Editing a minibinder against an IS801/IS1294 transposase domain

The target was a transposase IS801/IS1294 domain-containing protein from Alphaproteobacteria.

Target sequence: MPGQACRDWLAARQDELLPVAYFHVVFTLPAEIAAIAFQNKAVMYTILFKAAAETLRTIAADPKHLGAQIGLIAVLHSWGQTLTYHPHLHCIVPGGGISPDGTRWISCRPGLFLPVRVLSCLFRCRFLEELRVAHNAGHLGFFGDLAHLDTFL

Starting binder: NWHVTVSSTDDENAKSVDLDGLTPREALEEALELIAEALDTDDPAEAIRLLNRAAIVLDAGFGTDYDVSDEDAESAGILVVGRQVEVDNEN

The predicted pose of the binder on its target:
Amino acid sequence: MPGQACRDWLAARQDELLPVAYFHVVFTLPAEIAAIAFQNKAVMYTILFKAAAETLRTIAADPKHLGAQIGLIAVLHSWGQTLTYHPHLHCIVPGGGISPDGTRWISCRPGLFLPVRVLSCLFRCRFLEELRVAHNAGHLGFFGDLAHLDTFL
Amino acid sequence: NWHVTVSSTDDENAKSVDLDGLTPREALEEALELIAEALDTDDPAEAIRLLNRAAIVLDAGFGTDYDVSDEDAESAGILVVGRQVEVDNEN
């Protein structure tokens, strides 16, 4: 029951936040990628969620950073005007997580989450890799002004 | 071009911006209520409106000003990833 676990987790957070810092992490796409996403919303939003979540969890799990398994909530915010289309993924991340053996809480240092440059680099790499996979699988359309992009991917 | 920003609910990073009168933790609480309501509704259009409202509240409370005031968002989604967490209050 995947939806039940999600609702249970949310209900616990709604009742009371953990007594830790929370981090608001926003991932945004370059204009060229956003243009592809506008024409391929379902596929590209799936990639965006996956790349952001994998980036956050991979970096947090690394013992050199936090060394913990984290939870997060990601909320997609987008609007439909093509000239100002800027989808943003808003991630809510507690400042800590569960040790790999599941027995301890590991807290971030105050005001110190995960390095932004590391997050940005891995996010870009994971997003572009997933984009290439989707293109090779024939899941992306390129229409109108974007028709020339089909050969770059 | 590729942007990742990180903001914290810590008091040192908390902004005294009160356009809505919300602190970062208050904005987080409100956003979570909106998200929970979106998950409980059986109307997809209402779920989209609630999730977009949550994102706007997060931006306002954490001070991530995008200078975009278009509230007619046409798409939204949610992903929740995590394990149940025991808070260590008594060891």

All structures and binding outcomes here were predicted, with no experiment behind them.

The first variant made the binder edits Asp59→Gln and Phe62→Tyr in helix 2 and Val80→Leu in strand 2. The starting design had no reliable placement on the target, so the old contacts were unknown. The variant came out behind in the prediction. It could not be placed either, leaving the result unexplained, and the start remained the parent, the design used for further edits.

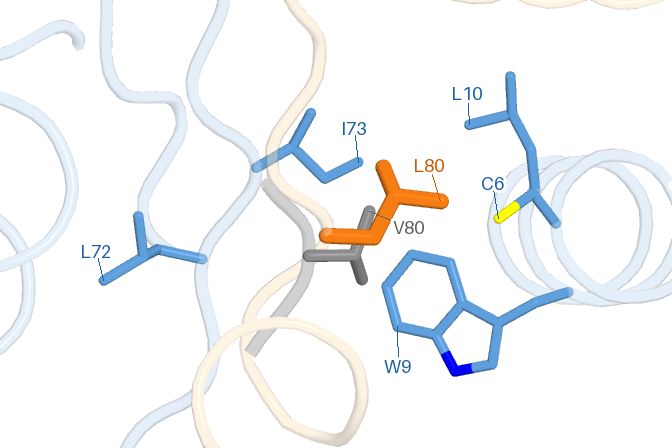
Val80→Leu, with the old side chain gray, the new one orange, and target residues including Cys6, Trp9 and Ile73 blue. Each close-up shows one of several predicted models, with close polar atoms joined by dashes; the discussion ignores those that don't recur across predictions.

Next came Val4→Thr in strand 1, Ala55→Arg in helix 2 and Gly82→Asn in strand 2, again without known contacts. The calculation disfavored this variant. No trustworthy complex emerged to show why, and the edits were dropped.

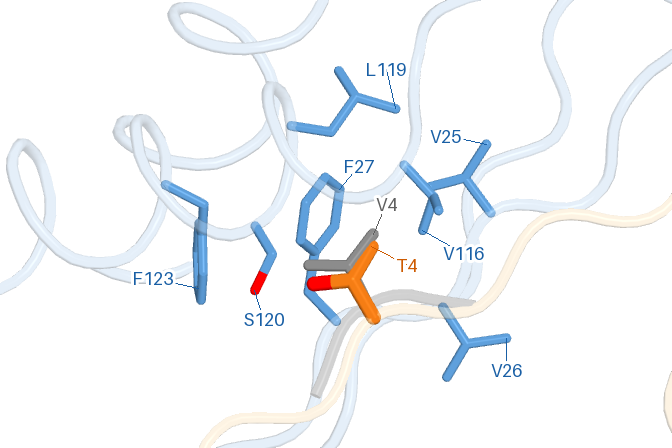
Val4→Thr near target Phe27, Leu119 and Ser120.

Val81→Asp in strand 2 was then combined with the loop edits Asn1→Gln and Arg83→Leu, still on the unplaced parent. Computed binding went up, and this became the parent. Asp81 lay against target Trp9 and formed a backbone hydrogen bond with Leu72, Leu83 met target Ala5 and Cys6, and Gln1 grazed target Thr28, Leu29 and Pro30. Together the edits may have helped strand 2 settle against the target.

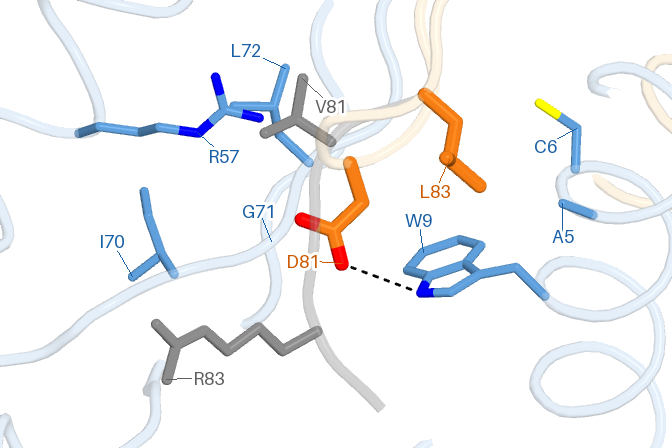
Val81→Asp and Arg83→Leu near target Cys6, Trp9, Arg57 and Leu72.

Glu29→Arg changed a helix 1 residue resting on target Leu17, and Ser75→Asp a loop residue hydrogen-bonded to target Tyr45 and Ser78. The predicted effect was about neutral, so the parent stayed. Asp75 formed a salt bridge with target Lys41, but Arg29 scarcely reached target Leu17. A gain and a loss may have cancelled.

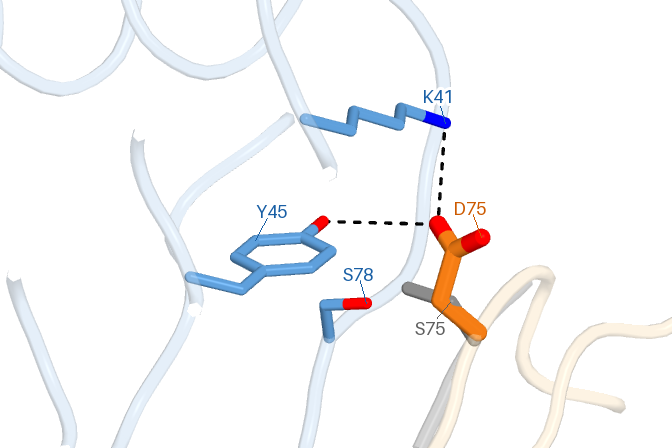
Ser75→Asp beside target Lys41, Tyr45 and Ser78.

The next variant carried Ser7→Thr, Leu28→Val and Asp59→Ser. In strand 1, Ser7 had paired backbones with target His24. Leu28 in helix 1 had contacted target Leu17, Tyr22 and Ile92, while Asp59 had brushed target His24 and His90. The variant outperformed the parent in silico and replaced it. Thr7 and Ser59 kept the old contacts, Val28 lost Ile92, and binder Tyr66 reached target Val26. Threonine's preference for strands may have helped, though no edit was isolated.

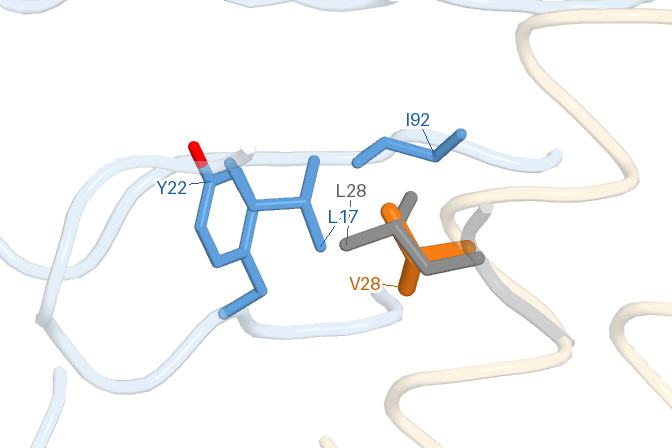
Leu28→Val beside target Leu17, Tyr22 and Ile92.

Val4→Ile, Thr9→Lys and Val80→Asn followed. Val4 had nestled against target Phe27, Leu119 and Ser120, loop residue Thr9 had hydrogen-bonded to the backbone of target Tyr22, and Val80 had sat against target Cys6, Trp9 and Ile73. Computed binding went down sharply, and the binder could no longer be reliably placed. Crowding at position 4, loss of the threonine hydroxyl or a polar amide in a hydrophobic patch could each have contributed.

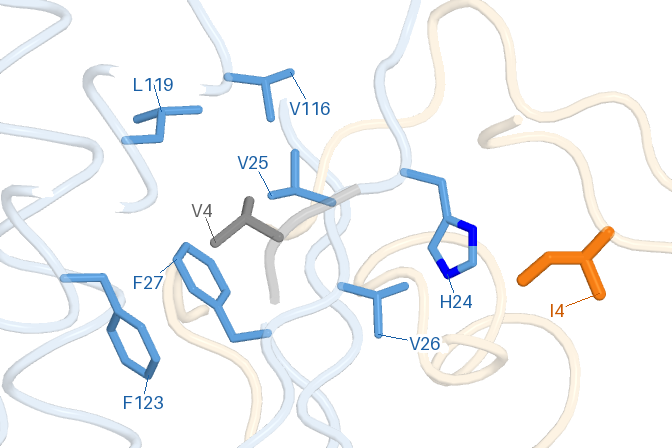
Val4→Ile, overlaid on the parent's pose, near target Phe27, Leu119 and Phe123.

The same parent received Val6→Leu in strand 1, Leu39→Arg in helix 1 and Ile78→Asp in strand 2. Val6 had contacted target Phe23, Val25, Phe113 and Val116, Leu39's backbone had bonded to target Arg7, and Ile78 had skimmed target Phe49 and Ala74. The predicted effect was negative. Asp78 paired with target Lys41, but the binder shifted, Leu6 lost Val116 and Arg39 found no lasting partner. The salt bridge apparently could not offset the disturbed fit.

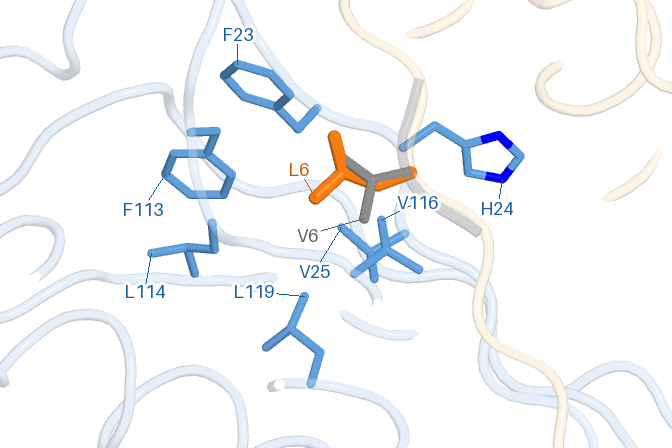
Val6→Leu among target Phe23, Val25, Phe113 and Val116.

Arg25→Glu was paired with Val80→Ile. From helix 1, Arg25 had leaned on target Leu17 and Tyr22 and hydrogen-bonded to the backbone of Leu18 and Val20, while Val80 occupied the patch at target Trp9. This variant came out far behind in the prediction, with no dependable pose. Glutamate cannot donate hydrogen bonds to backbone carbonyls as arginine does, a plausible cause, although isoleucine's bulk may also have mattered.

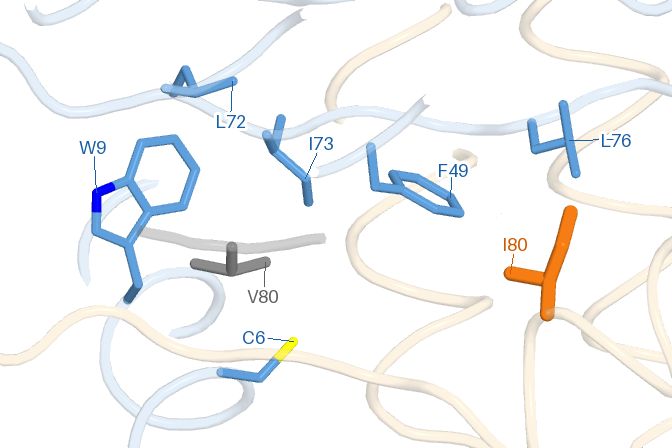
Val80→Ile, overlaid on the parent's pose, near target Cys6, Trp9 and Ile73.

Another variant combined Ser59→Gly, Phe62→Ile and, in helix 3, Asp72→Arg. Ser59 had lightly touched target His24 and His90, Phe62 had rested on His24, and Asp72 on target Trp79. It underperformed in silico. Ile62 retained His24, but Gly59 lost His90 and Arg72 only grazed Trp79. Glycine may have loosened helix 2, whose Leu58 also left target His24.

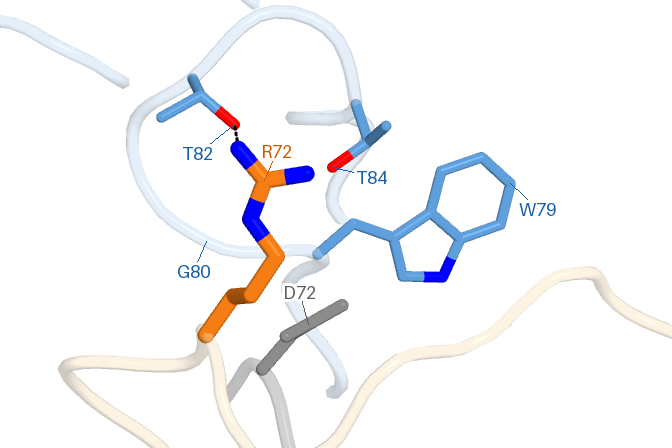
Asp72→Arg near target Trp79, Gly80 and Thr82.

Thr7→Leu, Ser8→Val and Asp10→Trp altered strand 1 and the following loop, where the old residues met target His24, Phe23 and Ala21, respectively. The calculation strongly disfavored the variant and gave no credible placement. Larger hydrophobic side chains may have disrupted the backbone pairing along this stretch.

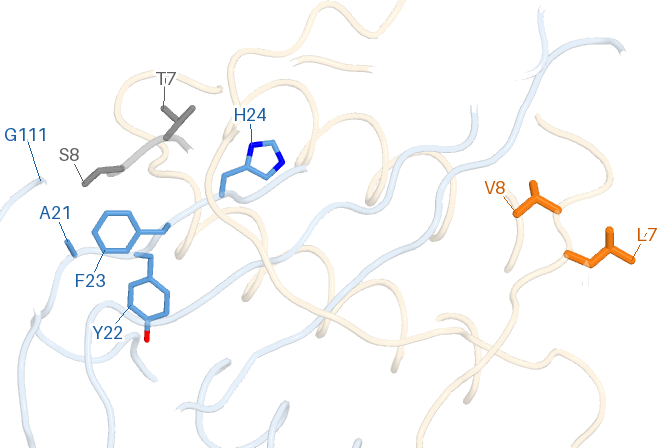
Thr7→Leu and Ser8→Val, overlaid on the parent's pose, beside target Tyr22, Phe23 and His24.

Glu33→Gln in helix 1 and Asp67→Trp in a loop replaced residues at the fringes of target Gln14 and Trp79, respectively. Computed binding went down, and the parent was kept. The new residues made the same marginal contacts, so the contacts did not explain the decline.

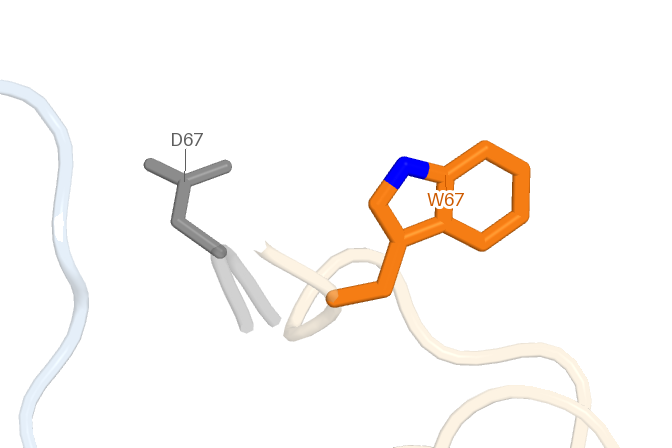
Asp67→Trp, with the parent overlaid on the new pose and no target residue close enough to draw.

Ser75→Asp returned, now with the loop edit Gln84→Pro. In this parent, Ser75 hydrogen-bonded to target Ser78 and Gln84 lay on target Phe49. The predicted effect was positive, and both edits were carried forward. Asp75 added a salt bridge to target Lys41 and a hydrogen bond to Tyr45, while Pro84 met target Ile98. Binder Glu74 gave up its own bridge to Lys41. Aspartate probably suited this site, but given its earlier neutral showing, proline may have shared the credit.

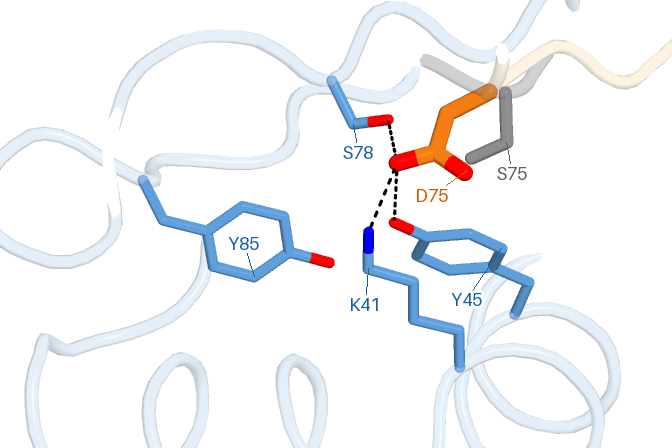
Ser75→Asp among target Lys41, Tyr45, Ser78 and Tyr85.

Arg25→Lys changed the side chain bonded to the backbone of target Leu18 and Val20, and Gly77→Ser a strand 2 residue paired with target Leu76. The variant underperformed badly in silico and was discarded. Lys25 lost those hydrogen bonds and merely brushed target Leu17, whereas Ser77 kept its pairing and touched target Phe49. With the glutamate result, this suggested that position 25 needed arginine's guanidinium group, beyond a positive charge, though neither edit was made alone.

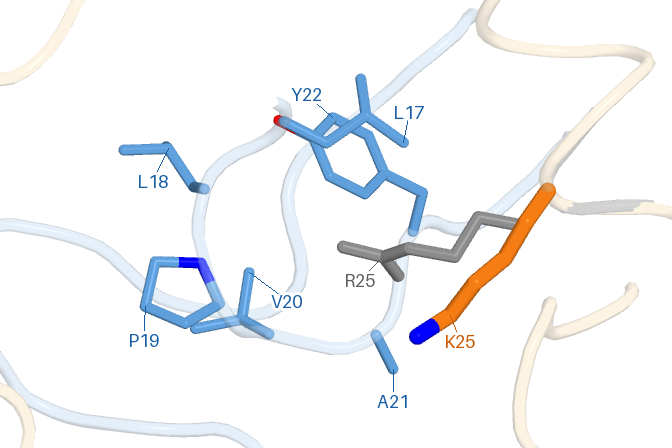
Arg25→Lys near target Leu17, Leu18, Val20 and Tyr22.

The loop edits Asp65→Pro and Glu86→Val accompanied Val68→Glu in helix 3. Asp65 had lacked a stable partner, Glu86 had grazed target Ile98, and Val68 had rested on target His77. The calculation favored this variant, making it the parent. Pro65 settled on target Trp79, Val86 skimmed target Trp9, and Glu68 left the interface. Binder Val28 and Leu32 gained target Ile92 and Ile73, respectively, while helix 2 contacts rearranged. Proline against an aromatic ring and the added hydrophobic packing plausibly outweighed the losses.

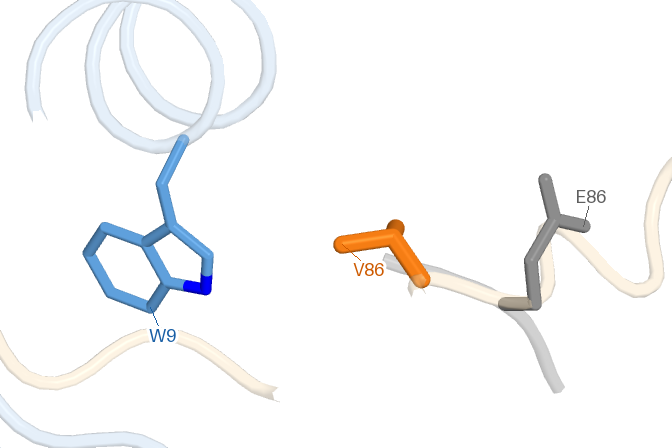
Glu86→Val near target Trp9, with the parent overlaid on the new pose.

His3→Ser in strand 1 came with the loop edits Glu74→Gly and Asp75→Ala. His3 had paired backbones with target Thr28, Glu74 had no persistent contact, and Asp75 had engaged target Lys41 and Tyr45. The predicted effect was strongly negative. Ser3 preserved the pairing, but Ala75 only brushed target Leu76. Losing the aspartate's salt bridge and hydrogen bond seemed the likeliest cause, perhaps compounded by glycine's flexibility.

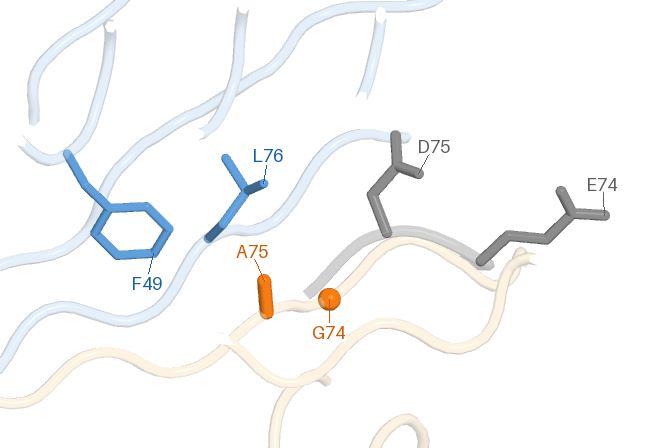
Asp75→Ala and Glu74→Gly near target Phe49 and Leu76, with the parent overlaid on the new pose.

The best design overall was the variant that introduced Pro65, Glu68 and Val86. It came out far ahead of the start in the prediction, with a confidently modelled interface.

Final binder: QWHVTVTSTDDENAKSVDLDGLTPREAVEEALELIAEALDTDDPAEAIRLLNRAAIVLSAGFGTPYDESDEDAEDAGILVDGLPVVVDNEN

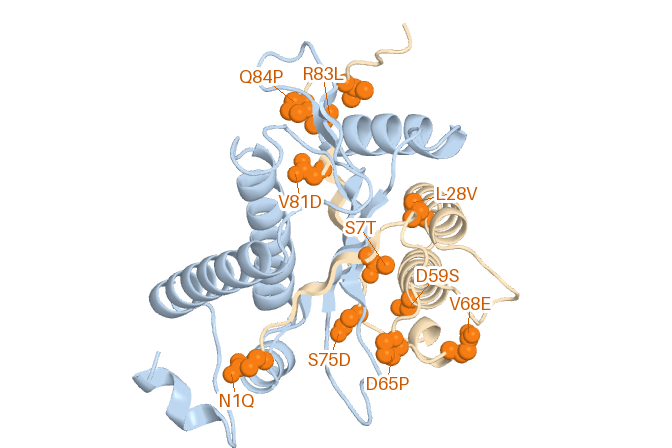
The final complex, with the target pale blue, the binder pale orange and side chains differing from the start as orange spheres.

The predictions favored a binder that paired strand 1 and its adjoining loop with the target backbone from Tyr22 to Thr28, and strand 2 with target Leu72 to Leu76. Hydrophobic side chains flanked these pairings: binder Trp2 against target Phe123 and Phe127, Val4 against Phe27, Val6 against Phe23, Leu79 against Phe49 and Val80 against Trp9. Elsewhere, the favored binder offered arginine at 25 to the target backbone, aspartate at 75 to target Lys41 and Tyr45, serine at 59 to target His77 and His90, and proline at 65 to target Trp79.

The calculation disfavored variants that made binder valines 4, 6 or 80 larger or polar, put bulkier residues at positions 7 to 10, replaced Arg25 or removed the carboxylate at 75. Because edits always came in groups, each of these preferences remained an inference.